# Reading a nanobody interface, mutation by mutation

The starting design is a 118-residue nanobody modelled against an ASCH domain-containing protein from Actinomycetota. All structures and binding effects here are computed, and only experiments could confirm them.

Target sequence: MLELGLPGSHRARLNALVMAQQKTATAGLWDEYLEEGELVEEVGEHLYLVNDLGEPIGEIEVTRVDIRKFKDVDLEFALAEGESFEDIEHWRKEHRAFWSANAEPEMQSAGHEGWRITNESLVVCVWFRLVKRNS

Starting design: QVQLQESGGGLVQAGGSLRLSCAASGYTLIFFDVGWYRQAPGKEREFVAAIIGGTNLEYADSVKGRFTISRDNAKNTVYLQMNSLKPEDTAVYYCAADRVFRLGNVYWGQGTQVTVSS

Backbone model:
Amino acid sequence: MLELGLPGSHRARLNALVMAQQKTATAGLWDEYLEEGELVEEVGEHLYLVNDLGEPIGEIEVTRVDIRKFKDVDLEFALAEGESFEDIEHWRKEHRAFWSANAEPEMQSAGHEGWRITNESLVVCVWFRLVKRNS
Amino acid sequence: QVQLQESGGGLVQAGGSLRLSCAASGYTLIFFDVGWYRQAPGKEREFVAAIIGGTNLEYADSVKGRFTISRDNAKNTVYLQMNSLKPEDTAVYYCAADRVFRLGNVYWGQGTQVTVSS
């Protein structure tokens, strides 16, 4: 089961992008996986997309996982995220803003002194495809 | 796995204030969208407030101007300040968290009862 976004308009928007095959990728920060002690997604993994009622609306399959430097994330991936990133600079601006504003001060105060998002930060690029629609 | 626990609910007279807290454990919420939802008896769960993308504050029309969502990442805690409470605000309030950008499932607290008497 995959709950993409908080319930309401945010989930509805993200689900619609996946169901229209406009969103076929997601990004994660490698340091987030390390801090949480979580495994990276695996190629061949199947996830069942659900609506706000928990009802399955479709199925996705993870098709590719790349770990790339922030500066090396390319336009193909940015477009695949499907959230209206028009170019790679727009993608970088939005992701840097989020990770910089929310993560840097808290990571540093939690004992990760000097931690910051840089062009060398590692991004986990997860690619997937829609394999089934439940209408 | 993130575990969320709400607190701060209770009985309050109309016009009063309460501050709800949602403490997270297991993981830090710094990479999460966070929000508050509520459910009154016999009704569907409804959206109250959220912080989306770290900085975008969203509120339901019914609470706008009266409720404020905030977070303290150092304490791994999300807050809902509720002012000018009305009887129609009576519900169980749930906090929720979902990873920004990444695939993952929403984490839910167990809920805290808020009862507003007239």

Numbering runs sequentially along each chain, without an antibody scheme. In the binder's CDR3 loop, Arg99 and Arg102 pair with an acidic target patch formed by Glu32, Glu36 and Glu38. Binder Phe101 rests against target His95, Phe98 and Trp99, while binder Asp98, Asn105 and Val106 follow the target's N-terminal stretch. In CDR1, Ile30 meets target Glu106.

Each variant is made from the working design, the best so far, and replaces it only if predicted to bind better.

## 1. p.Gly54Arg + p.Gly104His

Does this variant bind less well than the starting design?

Prediction: Yes, less well.

Binder position 54, in CDR2, only grazes the target with either residue. Binder His104 adds a hydrogen bond to target Glu38, but binder Phe31 loses packing and binder Asp98 loses its bond to target Gly5. These losses may outweigh the gain, though neither mutation can be blamed separately.

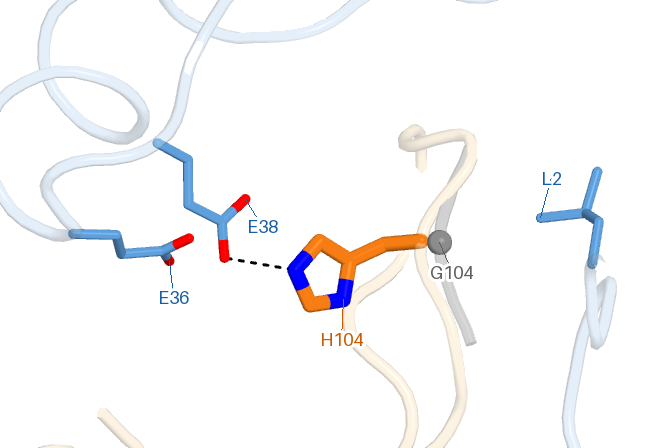
p.Gly104His near target Leu2, Glu36 and Glu38, with the old residue gray, the new orange and target residues blue. Each close-up shows one of several predicted models, with close polar atoms joined by dashes; the description keeps to bonds found in a majority of the models.

## 2. p.Phe101Met

Is binding worse or better with p.Phe101Met?

Prediction: Much worse.

Methionine still reaches target His95 and Phe98 but loses Trp99. This aromatic cluster probably suits a broad, rigid ring better than a flexible chain.

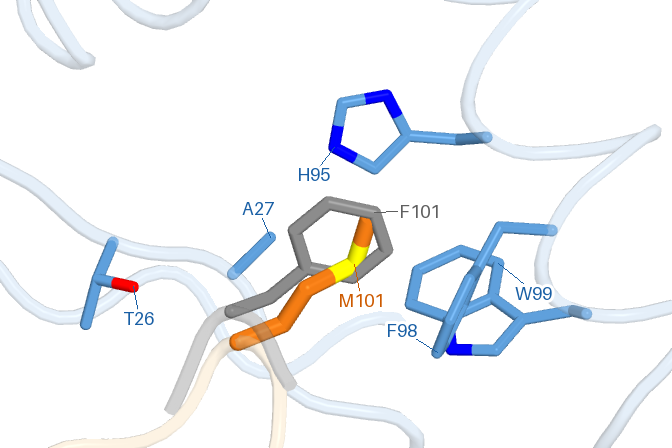
p.Phe101Met beside target His95, Phe98 and Trp99.

## 3. p.Asn105Gly

What is expected of p.Asn105Gly relative to the working design?

Prediction: Likely impaired binding.

Asparagine hydrogen-bonds to the backbone of target Met1 and Glu3, whereas glycine hardly meets this stretch. Binder Val106 also loses its backbone bond to target Glu3, suggesting that glycine loosens the surrounding loop.

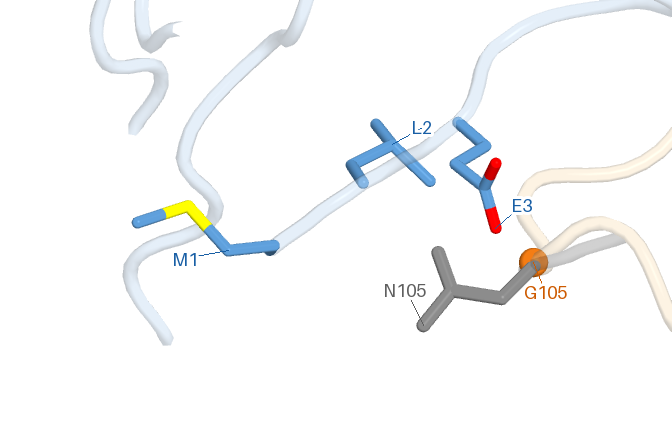
p.Asn105Gly beside target Met1, Leu2 and Glu3.

## 4. p.Phe101Leu + p.Leu103His

Does binding get worse or better with this pair?

Prediction: Far worse, most likely.

The mutations remove the ring facing the target's aromatic cluster and put a polar group where leucine meets target Leu2, Thr26 and Phe128. Either could hurt, but the variant cannot be placed reliably, so its contacts are unknown.

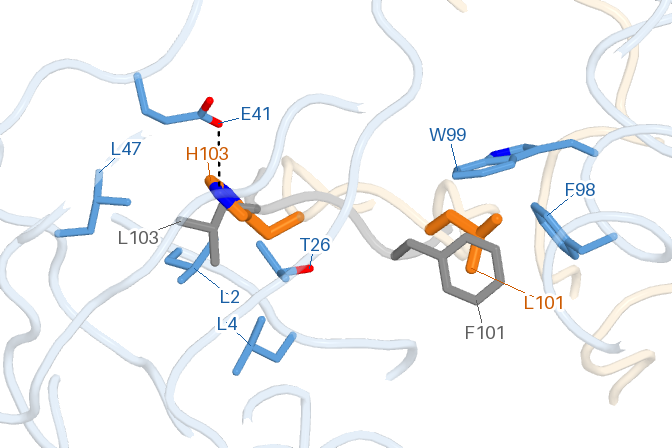
p.Phe101Leu + p.Leu103His with target Leu2, Thr26, Phe98 and Trp99.

## 5. p.Thr28Ser

Does the p.Thr28Ser variant bind less well than the working design?

Prediction: No, about as well.

In CDR1, threonine makes no lasting contact, while serine touches target Glu106. Binder Leu103 meanwhile loses target Phe128, perhaps cancelling the gain. The mutation is not kept.

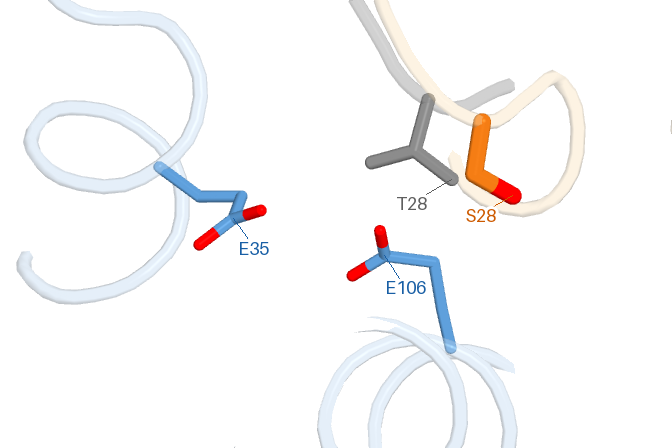
p.Thr28Ser near target Glu35 and Glu106.

## 6. p.Arg99Glu

Is binding worse or better with p.Arg99Glu?

Prediction: Much worse.

Arginine's salt bridges to target Glu36 and Glu38 vanish, and the new carboxylate lies near target Glu32. Trading attraction for repulsion is the likely cost.

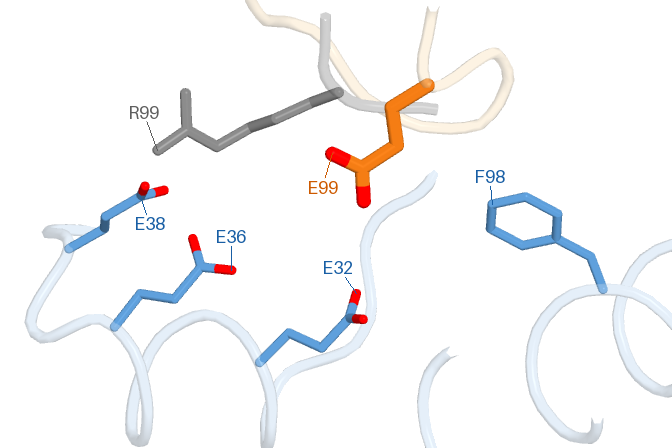
p.Arg99Glu with target Glu32, Glu36 and Glu38.

## 7. p.Asp98Gln

How is p.Asp98Gln expected to compare with the working design?

Prediction: Binding is likely impaired.

Aspartate hydrogen-bonds to the target backbone at Gly5, and glutamine reaches Glu3 and Leu6 too. However, binder Asn105 loses its bonds to target Met1 and Glu3. The longer side chain seems to gain at a neighbour's expense.

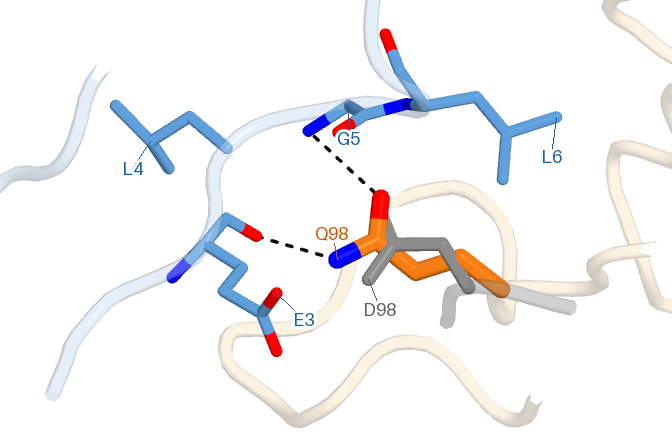
p.Asp98Gln along target Glu3 to Leu6.

## 8. p.Asp98Trp

Does binding get worse or better with p.Asp98Trp?

Prediction: Far worse, most likely.

No dependable binding arrangement emerges. Aspartate lies against target Gly5 and Leu6, where there may be too little room for an indole ring.

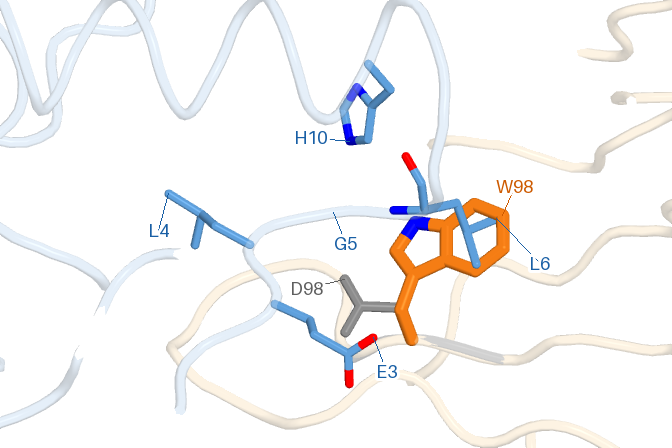
p.Asp98Trp laid onto the working design's pose, with target Glu3 to Leu6 and His10.

## 9. p.Arg102Glu

Does the p.Arg102Glu variant bind less well than the working design?

Prediction: Yes, far less well.

Arginine bridges the acidic patch and leans on target Gly28 and Tyr33. Glutamate instead brings a like charge near target Glu32, and the binder shifts, with the new residue meeting target Phe98 and Trp99. The reversal plausibly removes an anchor.

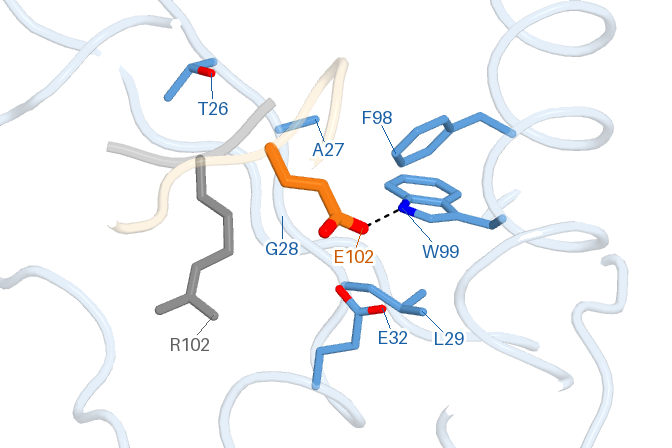
p.Arg102Glu with target Gly28, Glu32, Phe98 and Trp99.

## 10. p.Phe31Val + p.Arg99Asn

Is binding worse or better with these mutations together?

Prediction: Much worse.

In CDR1, valine loses phenylalanine's contacts with target Glu32 and Ala103. Binder Asn99 offers a neutral hydrogen bond to target Glu36 in place of salt bridges. Both losses may matter, in unknown proportions.

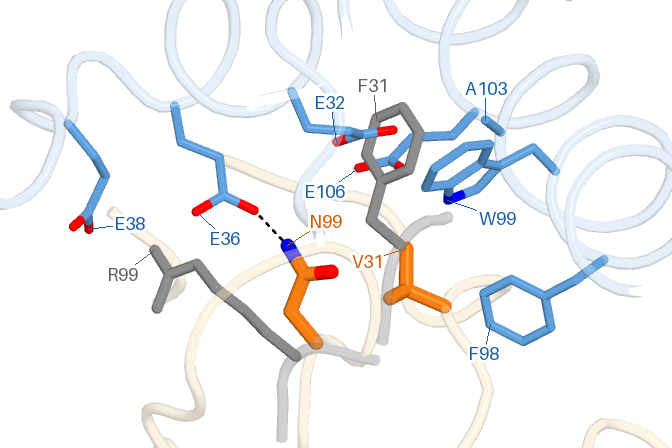
p.Phe31Val + p.Arg99Asn with target Glu32, Glu36, Glu38 and Ala103.

## 11. p.Asp98Val

What is expected of p.Asp98Val relative to the working design?

Prediction: Likely improved binding.

Valine gives up aspartate's hydrogen bond but stays against target Gly5 and Leu6. Some nearby packing is lost, while binder Gly104 gains a backbone bond to target Glu3 and binder Glu58 engages target His10. A compact, uncharged side chain appears to fit this site better. The working design now carries Val98.

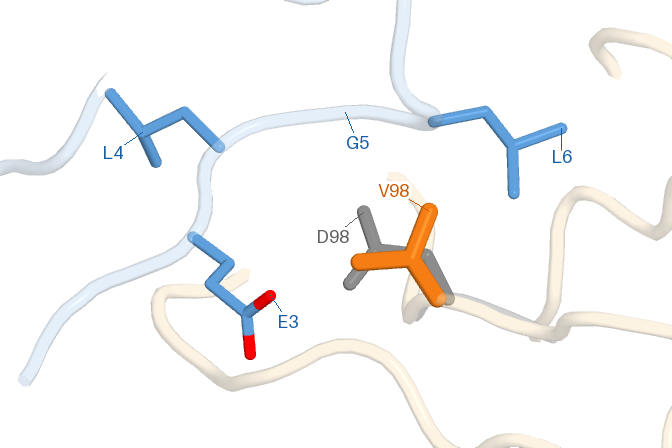
p.Asp98Val along target Glu3 to Leu6.

## 12. p.Arg99Tyr

Does binding get worse or better with p.Arg99Tyr?

Prediction: Far worse, most likely.

In the working design, Arg99 now pairs with target Glu32 as well as Glu36 and Glu38. Neutral tyrosine cannot form salt bridges, a likely explanation, although the variant's placement is too uncertain to inspect.

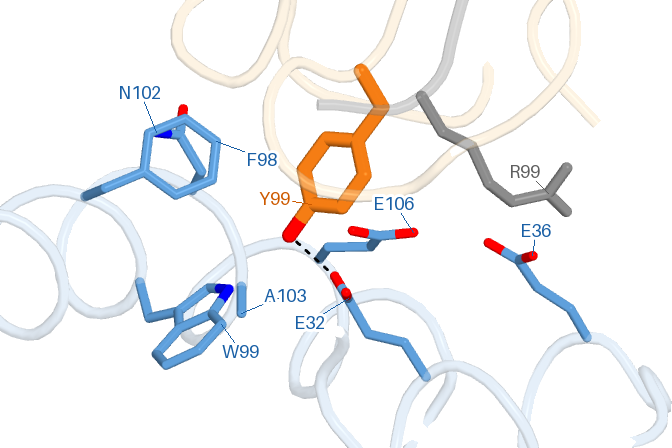
p.Arg99Tyr with target Glu32, Glu36, Phe98 and Trp99.

## 13. p.Val106His

Does the p.Val106His variant bind less well than the working design?

Prediction: Yes, far less well.

Valine contacts target Glu3, whereas histidine hydrogen-bonds to target Glu3 and Arg11 and also touches Leu6 and Pro7. Yet binder Phe101 loses target Trp99, and binder Gly104 loses its backbone bond. The bulkier residue may disturb the seating of CDR3.

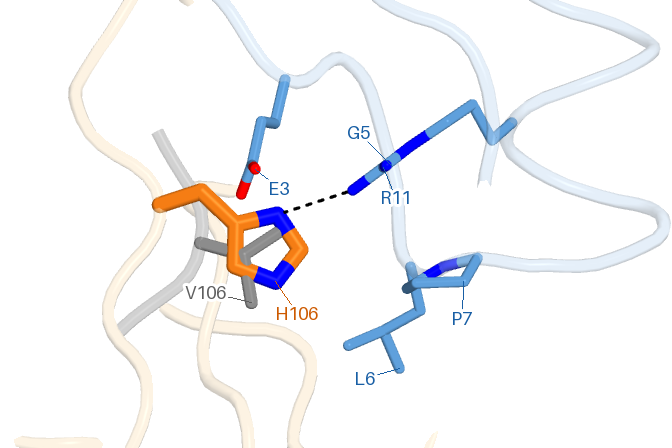
p.Val106His with target Glu3, Leu6, Pro7 and Arg11.

## 14. p.Ile30Ser

Is binding worse or better with p.Ile30Ser?

Prediction: Better.

Isoleucine lies against target Asn102, Ala103 and Glu106, of which serine retains only Asn102. The contacts do not explain the gain, though a small polar residue may suit this largely polar helix surface. Ser30 joins Val98 in the working design.

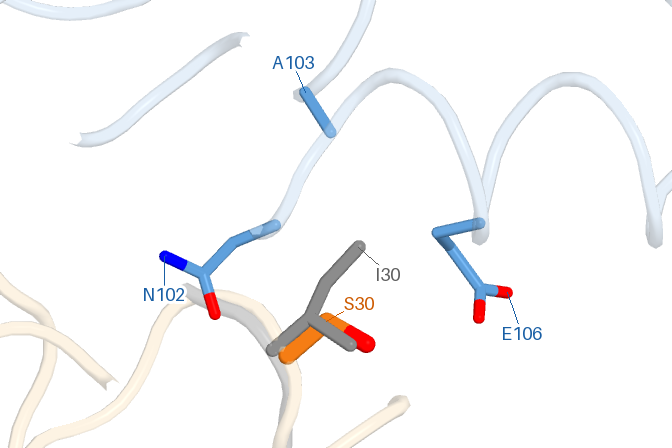
p.Ile30Ser beside target Asn102, Ala103 and Glu106.

## 15. p.Ser30Glu + p.Gly104Asp

How is this pair expected to compare with the working design?

Prediction: Binding is likely to be severely impaired.

The binder shifts, its position 30 leaving target Asn102 and its position 104 losing the backbone bond to target Glu3. Added charge near target glutamates, or added bulk, could be responsible at either site.

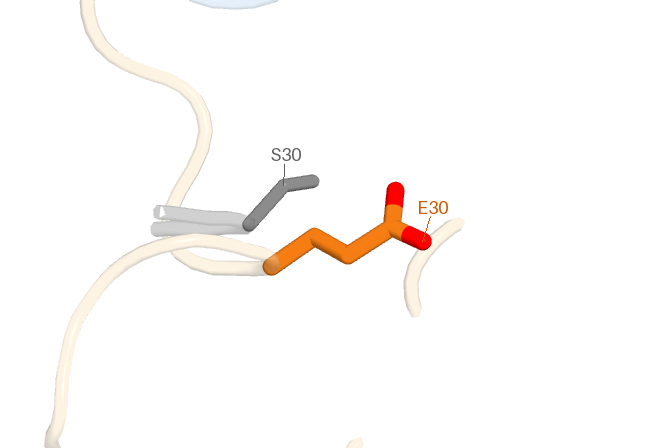
p.Ser30Glu, with the old binder laid onto the new pose and no target residue near enough to draw.

## 16. p.Val98Gln

Does binding get worse or better with p.Val98Gln?

Prediction: Much worse, most likely.

Glutamine keeps valine's packing and adds bonds to the backbone of target Glu3, Gly5 and Leu6. However, binder Glu58 leaves target His10, and binder Arg102 loses its snug fit against target Glu32. Again, glutamine's reach seems costly elsewhere.

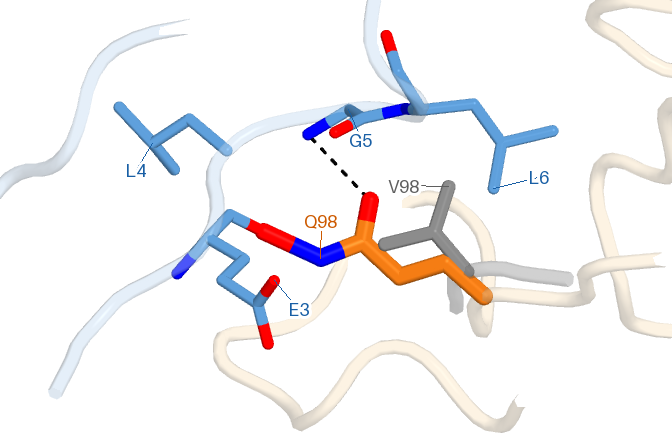
p.Val98Gln along target Glu3 to Leu6.

## 17. p.Thr28Ser + p.Val106Thr

Does this variant bind less well than the working design?

Prediction: No, it binds better.

Binder Ser28 adds a hydrogen bond to the existing contact with target Glu106. Binder Thr106 keeps the backbone bond to target Glu3 and adds bonds to target Glu3 and Arg11, without histidine's bulk, although binder Asn105 loses its bond to that glutamate. The neutral result for p.Thr28Ser alone hints at a role for Thr106, but comes from a different background, so the credit stays with the pair. Both are kept.

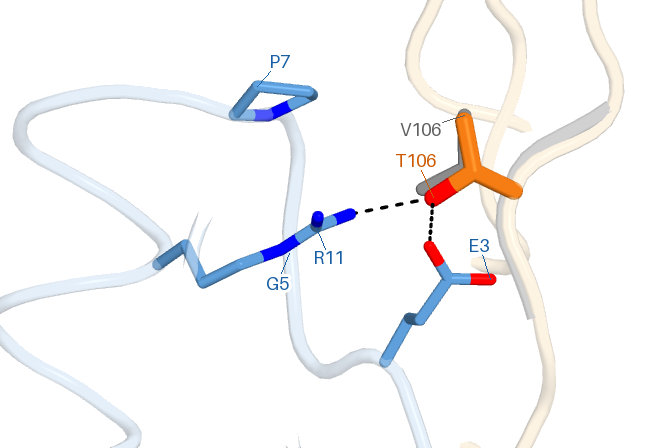
p.Val106Thr with target Glu3, Gly5, Pro7 and Arg11.

## The resulting design

The best design overall carries p.Thr28Ser + p.Ile30Ser + p.Asp98Val + p.Val106Thr and is predicted to bind far better than the start.

Final sequence: QVQLQESGGGLVQAGGSLRLSCAASGYSLSFFDVGWYRQAPGKEREFVAAIIGGTNLEYADSVKGRFTISRDNAKNTVYLQMNSLKPEDTAVYYCAAVRVFRLGNTYWGQGTQVTVSS

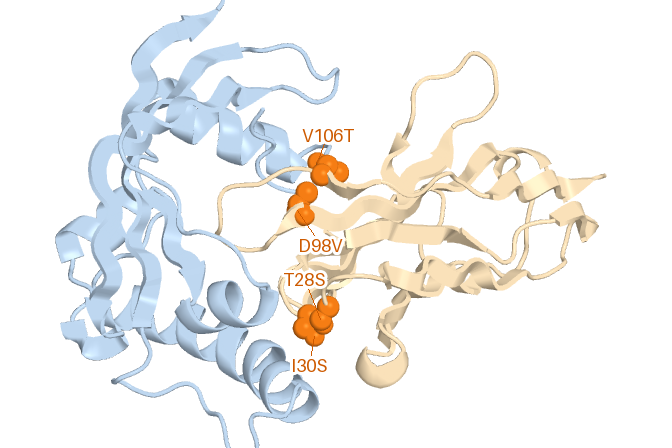
The whole final complex, with the target pale blue, the binder pale orange and the changed side chains as orange spheres.

## What this target wants

The predictions favor a CDR3 with Arg99 and Arg102 facing the target's acidic patch and Phe101 against its aromatic cluster. Along the target's N-terminal stretch, they favor compact, nonpolar valine at binder position 98 and asparagine over glycine at 105. Binder Phe31, Leu103 and Gly104 seem worth keeping, though they are only changed in pairs. Small hydroxyl side chains are favored at binder position 30, and jointly at 28 and 106.

The predictions argue against removing either arginine's charge, giving up the ring at binder position 101, or placing long or bulky residues at 98 and 106. Extra hydrogen bonds appear to offer little when the side chain making them unsettles the rest of CDR3.